The target is a Knr4/Smi1-like domain-containing protein from Eubacteriales.

Target sequence: MDSVFDLLRKYEKKGDFAHSSVTQQMIKEAEERLGAKLTEAYKKFLLEFGFGGLDGIETLGIAKNGRMVVVDTTLELRTLGMPKNLIAIEDCDEWFYCIENESQRVVSWSIEDGNDYRESYSDFEAYLQDRANDAIDNL

Starting minibinder sequence: DDDDDDDEKLLLRLADIFYEKWMKAKRDFLQFMLQIRNERKKNGGKKESDEERQKRREIISEFLKTLKKYRKAYRFLLALLSQ

Co-folded model of the target and the binder:
């Protein structure tokens, strides 16, 4: 995680990340609303960055006004058939990248997939590294 | 500094308004996608015609245009708050 975070800090432009001053209390509340623990890697991202990403990529999180976008999005998708073991971490328009609780892998899920979603990354660090590399390649 | 506090409160209120608009637009889009899936199940997995697929893609494009407009406004306001 440290090298990925160093990469994000190095290339960050104004407005890329919310820097929401997320607290452990906010994270605990988010976990309660989701009914699931967040991974340590994702919690570190929330604490440092809040939400956002390089070059218009947007990893969901908690906004500066305390609004829990990751929770709101995940709960909405659950009403539309997303399995409860998924937490949505990026809105890719027609699909979402999601953390799968049990495996901690990152999967691609859409309404069309139902329960037949696929792994995209082995964990959140791999996801974040690839998303950062993709953004940097397009600078 | 007190004037900056009033400006920050205004920006937070505007950000909240555009967040709600964005969430509503996203919900509308996702409901449309759910309707498509449900219709496909009802039709026994029957293939769309090329014309039906094109019309669906145009509708999706309009939903995405609307929600991205609100998302952009929300992100812009958050960027101002980061200054």

All structures here were computed, and every effect on binding is a prediction drawn from the modelled interface, not a measurement.

The first trial combined binder mutations E20N, R40L and S82T. In helix 1, E20 and R40 formed salt bridges with target R67 and E112, respectively, while loop residue S82 grazed target F17, A18 and K64. The combination was predicted to weaken binding and was dropped. T82 only brushed target K14, and neither N20 nor L40 held a contact. Removing the paired charges was a plausible cause, though binder Y19, R27 and K68 also lost interactions.

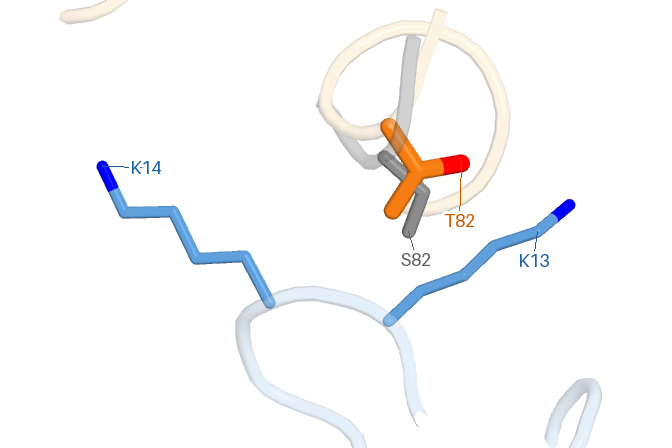
S82T near target K13 and K14, with the old side chain gray, the new one orange and target residues blue. Only one of the repeated predictions is pictured each time, with dashes for its possible hydrogen bonds; the text counts only contacts that most of the models share.

Trial 2 tested R37K in helix 1, where the arginine hydrogen-bonded to the backbone of target I111 and lay against I111 and E112. Predicted binding improved, and this variant became the parent sequence. Lysine preserved those interactions, and binder F29 gained contact with target D93. The slimmer cation may have let the helix settle better, although its own contacts did not explain the gain.

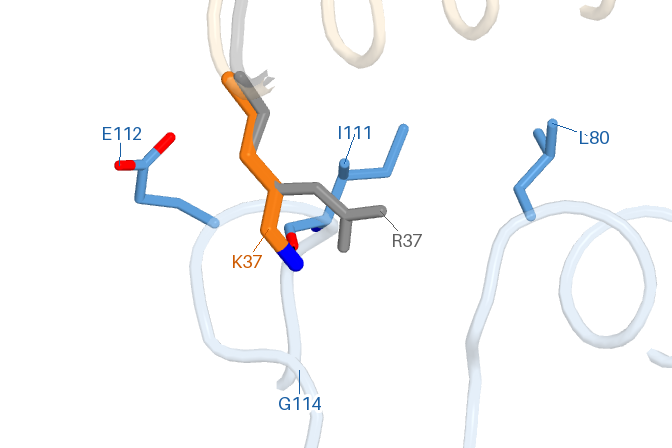
R37K beside target L80, I111, E112 and G114.

Next came E20L, K26Y and R27Y, all in helix 1. The original residues formed salt bridges with target R67, D91 and E76, respectively, and K26 also hydrogen-bonded to target T73. The set was predicted to be strongly deleterious and was discarded. No reliable binding pose emerged, perhaps because bulky, uncharged side chains suited this charged surface poorly.

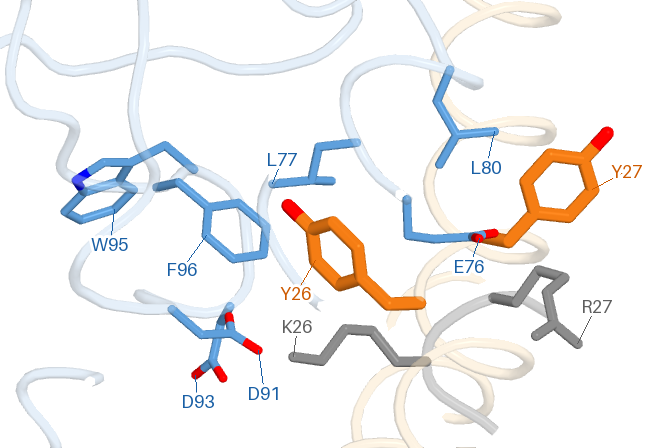
K26Y and R27Y with target residues including E76, D91 and F96.

In trial 4, L30V altered a helix 1 leucine nestled among target L77, L80, F96 and I111. Predicted binding was sharply reduced, so leucine stayed. The variant could not be placed on the target with confidence. Valine is shorter and less favorable in helices, and probably could not fill this hydrophobic patch.

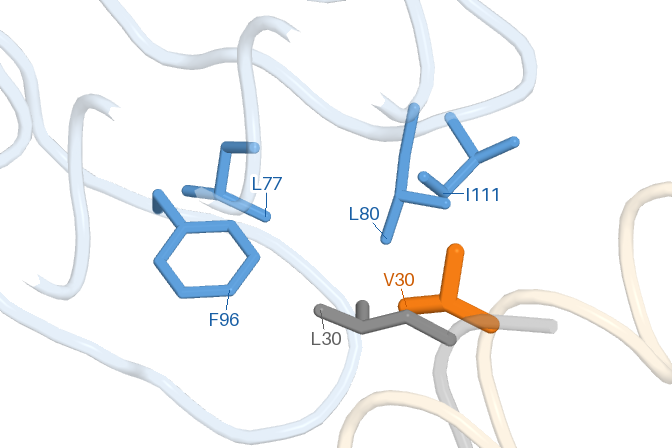
L30V among target L77, L80, F96 and I111.

Trial 5 introduced Y19Q in helix 1, with R71H and R75Y in helix 2. Y19 rested on target R67 and hydrogen-bonded to D72. R71 grazed target E58, whereas R75 formed a salt bridge with it, touched F51 and hydrogen-bonded to the G15 backbone. These mutations were predicted to weaken binding and were not kept. Q19 and H71 had no stable partners, Y75 only hydrogen-bonded to E58, and the binder shifted, losing its salt bridges to target R67. New contacts along helix 1 apparently did not compensate.

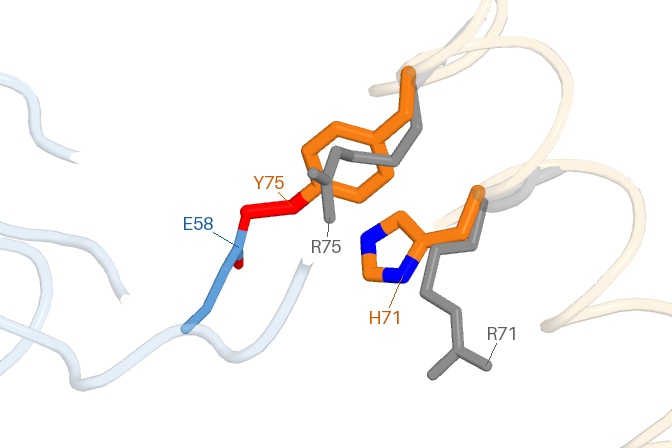
R75Y and R71H near target E58.

E52A, in trial 6, replaced a helix 2 glutamate that had no persistent target contact. It was predicted to be neutral, and the parent sequence stood. Alanine likewise made no contact, consistent with a position outside the interface.

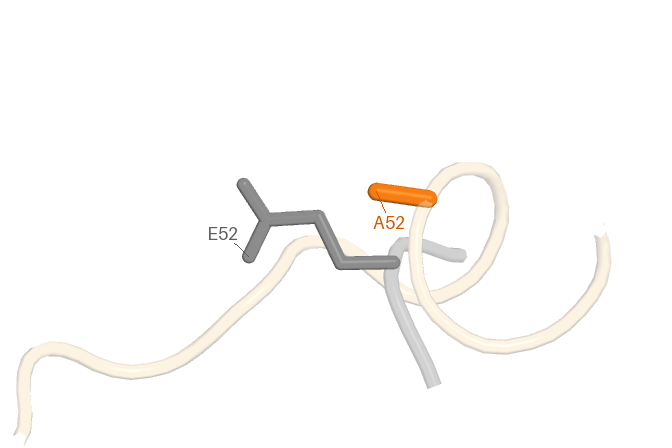
E52A, with no target residue close enough to draw.

Trial 7 joined F29K in helix 1 to K68R and R75F in helix 2. F29 touched target D93, K68 paired with its charge, and R75 engaged target G15, F51 and E58. Predicted binding fell steeply, and the set was rejected. K29 hydrogen-bonded to the D93 backbone and R68 retained the salt bridge. F75 lay against F51 and E58 but could supply neither charge nor a side-chain hydrogen bond. That loss may have mattered, even though binder R71 took over pairing with E58.

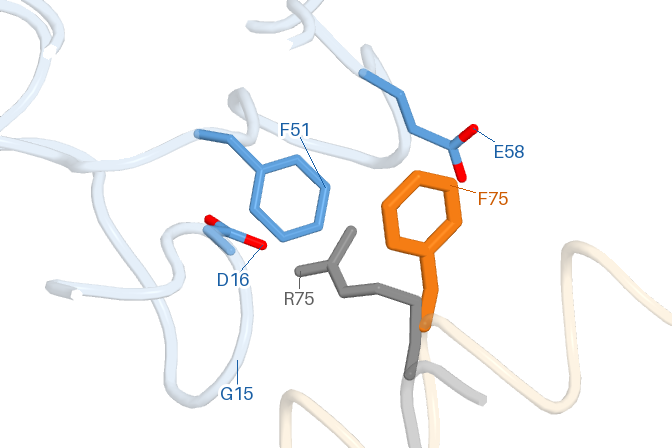
R75F with target G15, D16, F51 and E58.

Trial 8 comprised A15H and R27Q in helix 1 and L64I in helix 2. A15 skimmed target N65, R27 formed a salt bridge with E76, and L64 leaned on D93. Predicted binding was essentially unchanged, so the parent sequence remained. H15 and Q27 held no contacts, while I64 touched target D93 and E94. The binder shifted, and new interactions from its K26 and F29 may have offset those lost by its D16 and Y19.

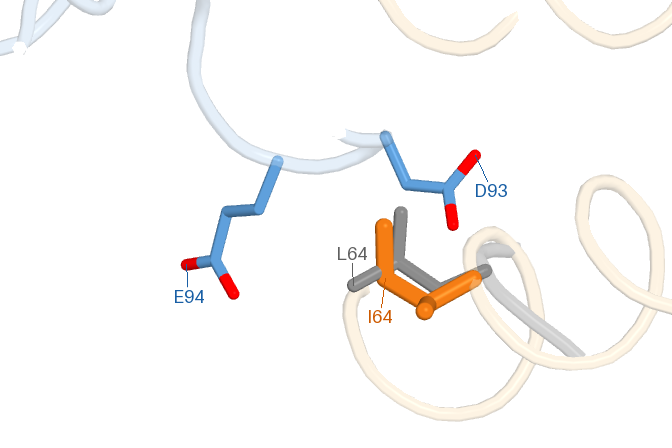
L64I beside target D93 and E94.

In trial 9, the mutations were A15K, F29Y and L64K. A15 lightly touched target N65, and both F29 and L64 rested against target D93. The trio was predicted to weaken binding greatly and was set aside. Without a credible pose, the cause was unclear, though the two positions by D93 may prefer nonpolar side chains despite its charge.

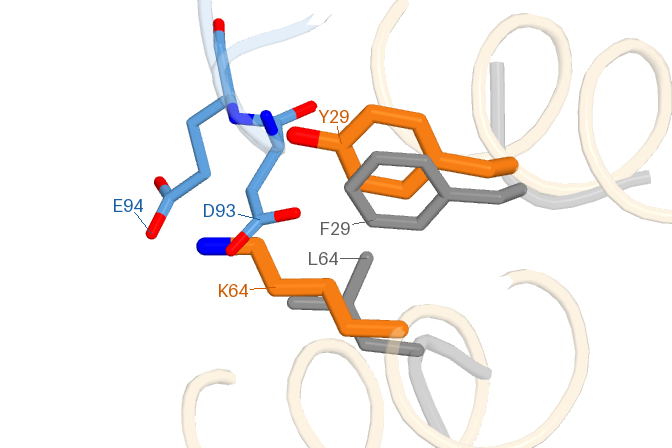
L64K and F29Y near target D93 and E94.

Trial 10 made Q83N at the binder's C-terminus, where glutamine just reached target K14. Predicted binding was unchanged, and glutamine was retained. Asparagine made the same marginal contact, suggesting that the tail contributed little.

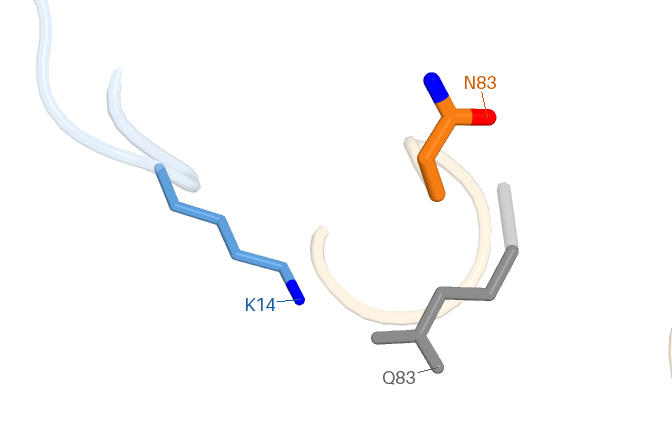
Q83N near target K14.

R27K followed in trial 11, changing the arginine that lay against target E76 and formed a salt bridge with it. The mutation was predicted to be neutral and was not adopted. Lysine still touched E76 without the bridge, so that pairing appeared dispensable.

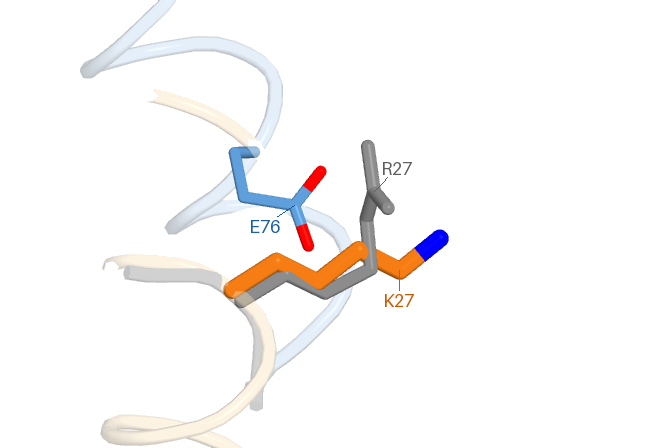
R27K beside target E76.

Trial 12 brought together E20D, Y74F and S82P. E20 paired with target R67, Y74 in helix 2 hydrogen-bonded to target N65, and S82 grazed target K64. The combination was predicted to strengthen binding and became the new parent sequence. D20 kept the salt bridge, F74 settled against target A63 and N65, and P82 still only grazed K64, which binder L81 now rested on. Closer nonpolar packing or a stiffer tail may have helped, but no mutation was tested alone.

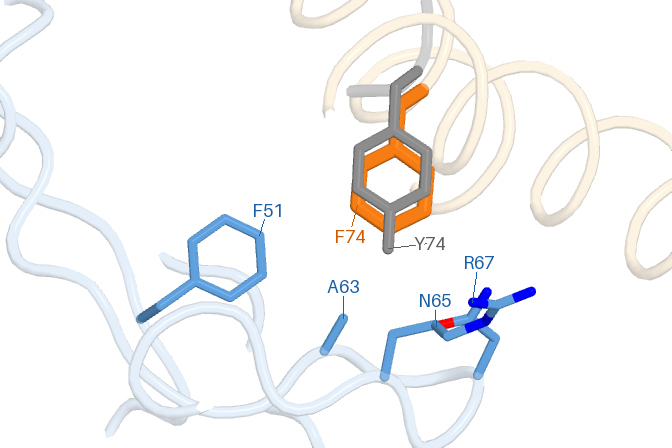
Y74F with target F51, A63, N65 and R67.

Trial 13 tested D16N, E39A and Q83N. Binder D16, in helix 1, hydrogen-bonded to target N65 and formed a salt bridge with R67. E39 had no lasting contact, and Q83 now brushed target K64. Predicted binding held level, leaving the parent sequence in place. N16 hydrogen-bonded to both N65 and R67, apparently substituting for the charge, while A39 and N83 behaved like their predecessors.

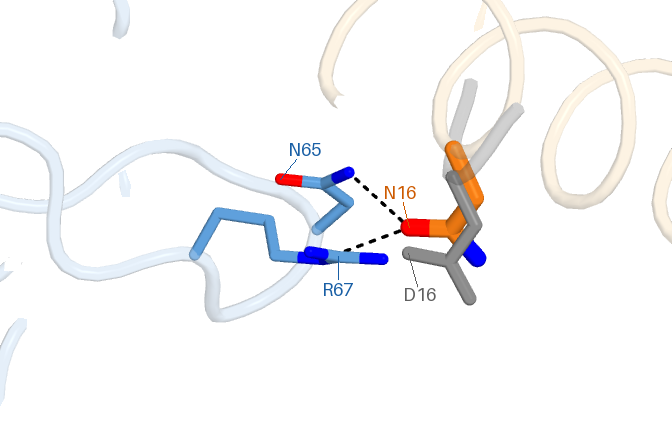
D16N beside target N65 and R67.

D16A, Q31S and F74E made up trial 14. Binder D16 engaged target N65 and R67, Q31 in helix 1 skimmed L80, and F74 lay on A63 and N65. The set was predicted to be highly deleterious and was abandoned. None of the new residues held a contact, and the binder shifted, losing interactions from its L12, Y19 and W22. Removing both polar and aromatic contacts probably loosened its hold around target N65.

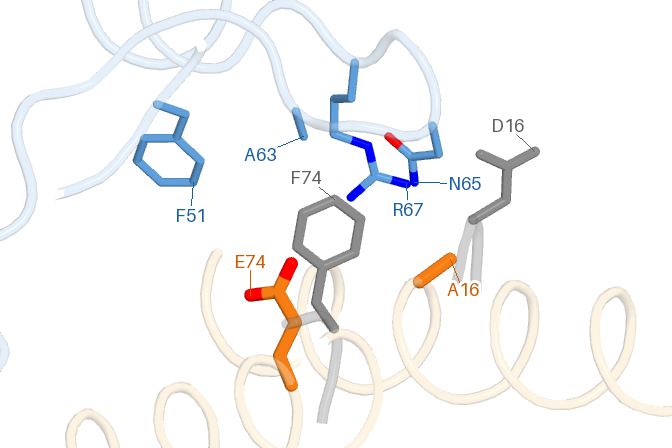
F74E and D16A with target F51, A63, N65 and R67.

Trial 15 isolated D16N, replacing the aspartate that bonded to target N65 and R67. It was predicted to be neutral, and aspartate stayed. Asparagine again hydrogen-bonded to both, implying that polar contact mattered more here than charge.

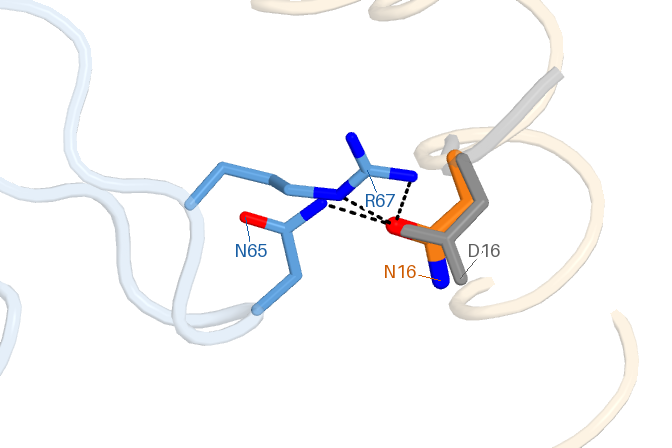
D16N with target N65 and R67.

Trial 16 revisited R27K in the current parent sequence, where arginine still paired with target E76. Predicted binding was unchanged, so arginine remained. Lysine again touched E76 without a salt bridge, reinforcing the impression of a tolerant position.

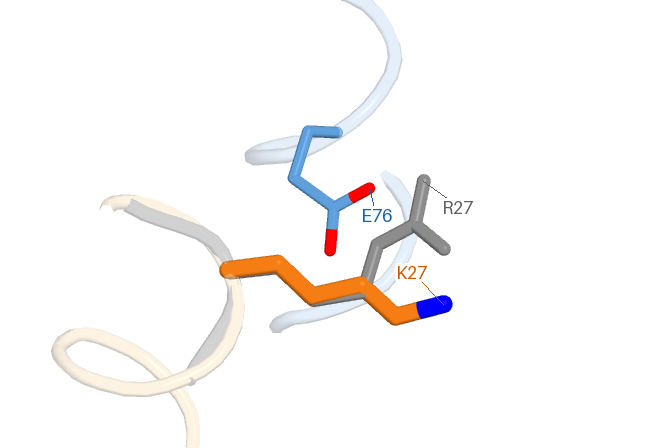
R27K next to target E76.

Trial 17 combined D16N, E52A and K68H. Binder D16 bonded to target N65 and R67, E52 had no partner, and K68 formed a salt bridge with target D93. The set was predicted to be neutral and was not carried forward. A52 stayed out of contact, while N16 and H68 hydrogen-bonded to the original partners, which seemed to suffice.

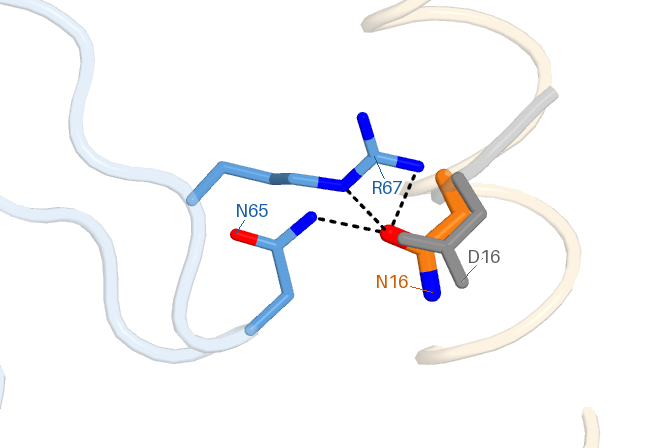
D16N facing target N65 and R67.

In trial 18, Q83N again shortened the terminal glutamine, which lightly touched target K64. Predicted binding did not change, and the parent sequence was kept. Asparagine made an equally faint contact, as expected at the edge of an interface.

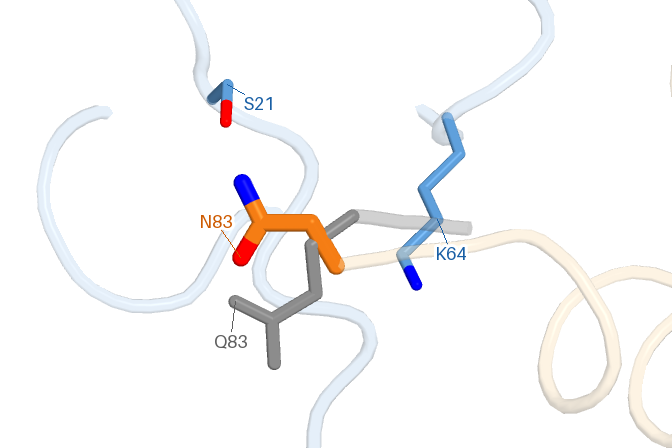
Q83N near target S21 and K64.

The best design came from trial 12 and carried E20D, R37K, Y74F and S82P. Its interface was modelled with confidence, and its predicted binding was greatly improved over the start.

Final sequence: DDDDDDDEKLLLRLADIFYDKWMKAKRDFLQFMLQIKNERKKNGGKKESDEERQKRREIISEFLKTLKKYRKAFRFLLALLPQ

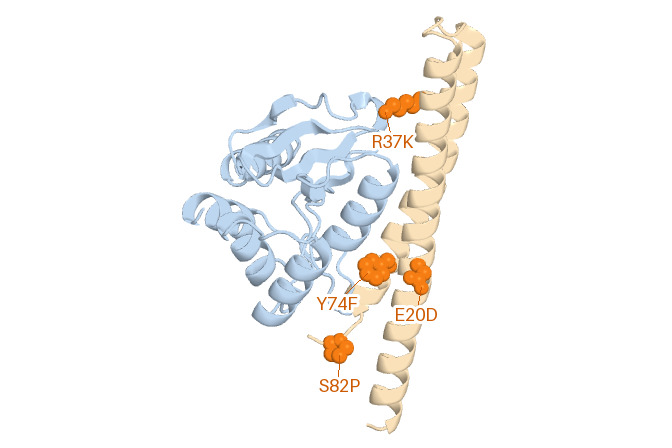
The final complex, with the target pale blue, the binder pale orange and side chains that differ from the start as orange spheres.

For this target, the predictions favor a hydrophobic anchor flanked by polar contacts. The clearest single-position preferences were leucine over valine at binder position 30, against target L77, L80, F96 and I111, and lysine over arginine at 37, beside target I111 and E112.

Evidence elsewhere came mostly from combined mutations. Around target N65 and R67, the predictions favor aspartate or asparagine at binder position 16, tyrosine at 19, an acid at 20 and phenylalanine at 74. They also favor keeping binder K26, R40 and R75 opposite target D91, E112 and E58, respectively, with nonpolar residues at 29 and 64 and a hydrogen-bond donor at 68 near target D93. Binder positions 27, 39, 52 and 83 tolerated conservative or small replacements. The changes to avoid are shrinking the leucine anchor, putting a charge at 74, and stripping several charge pairs without supplying hydrogen bonds in their place.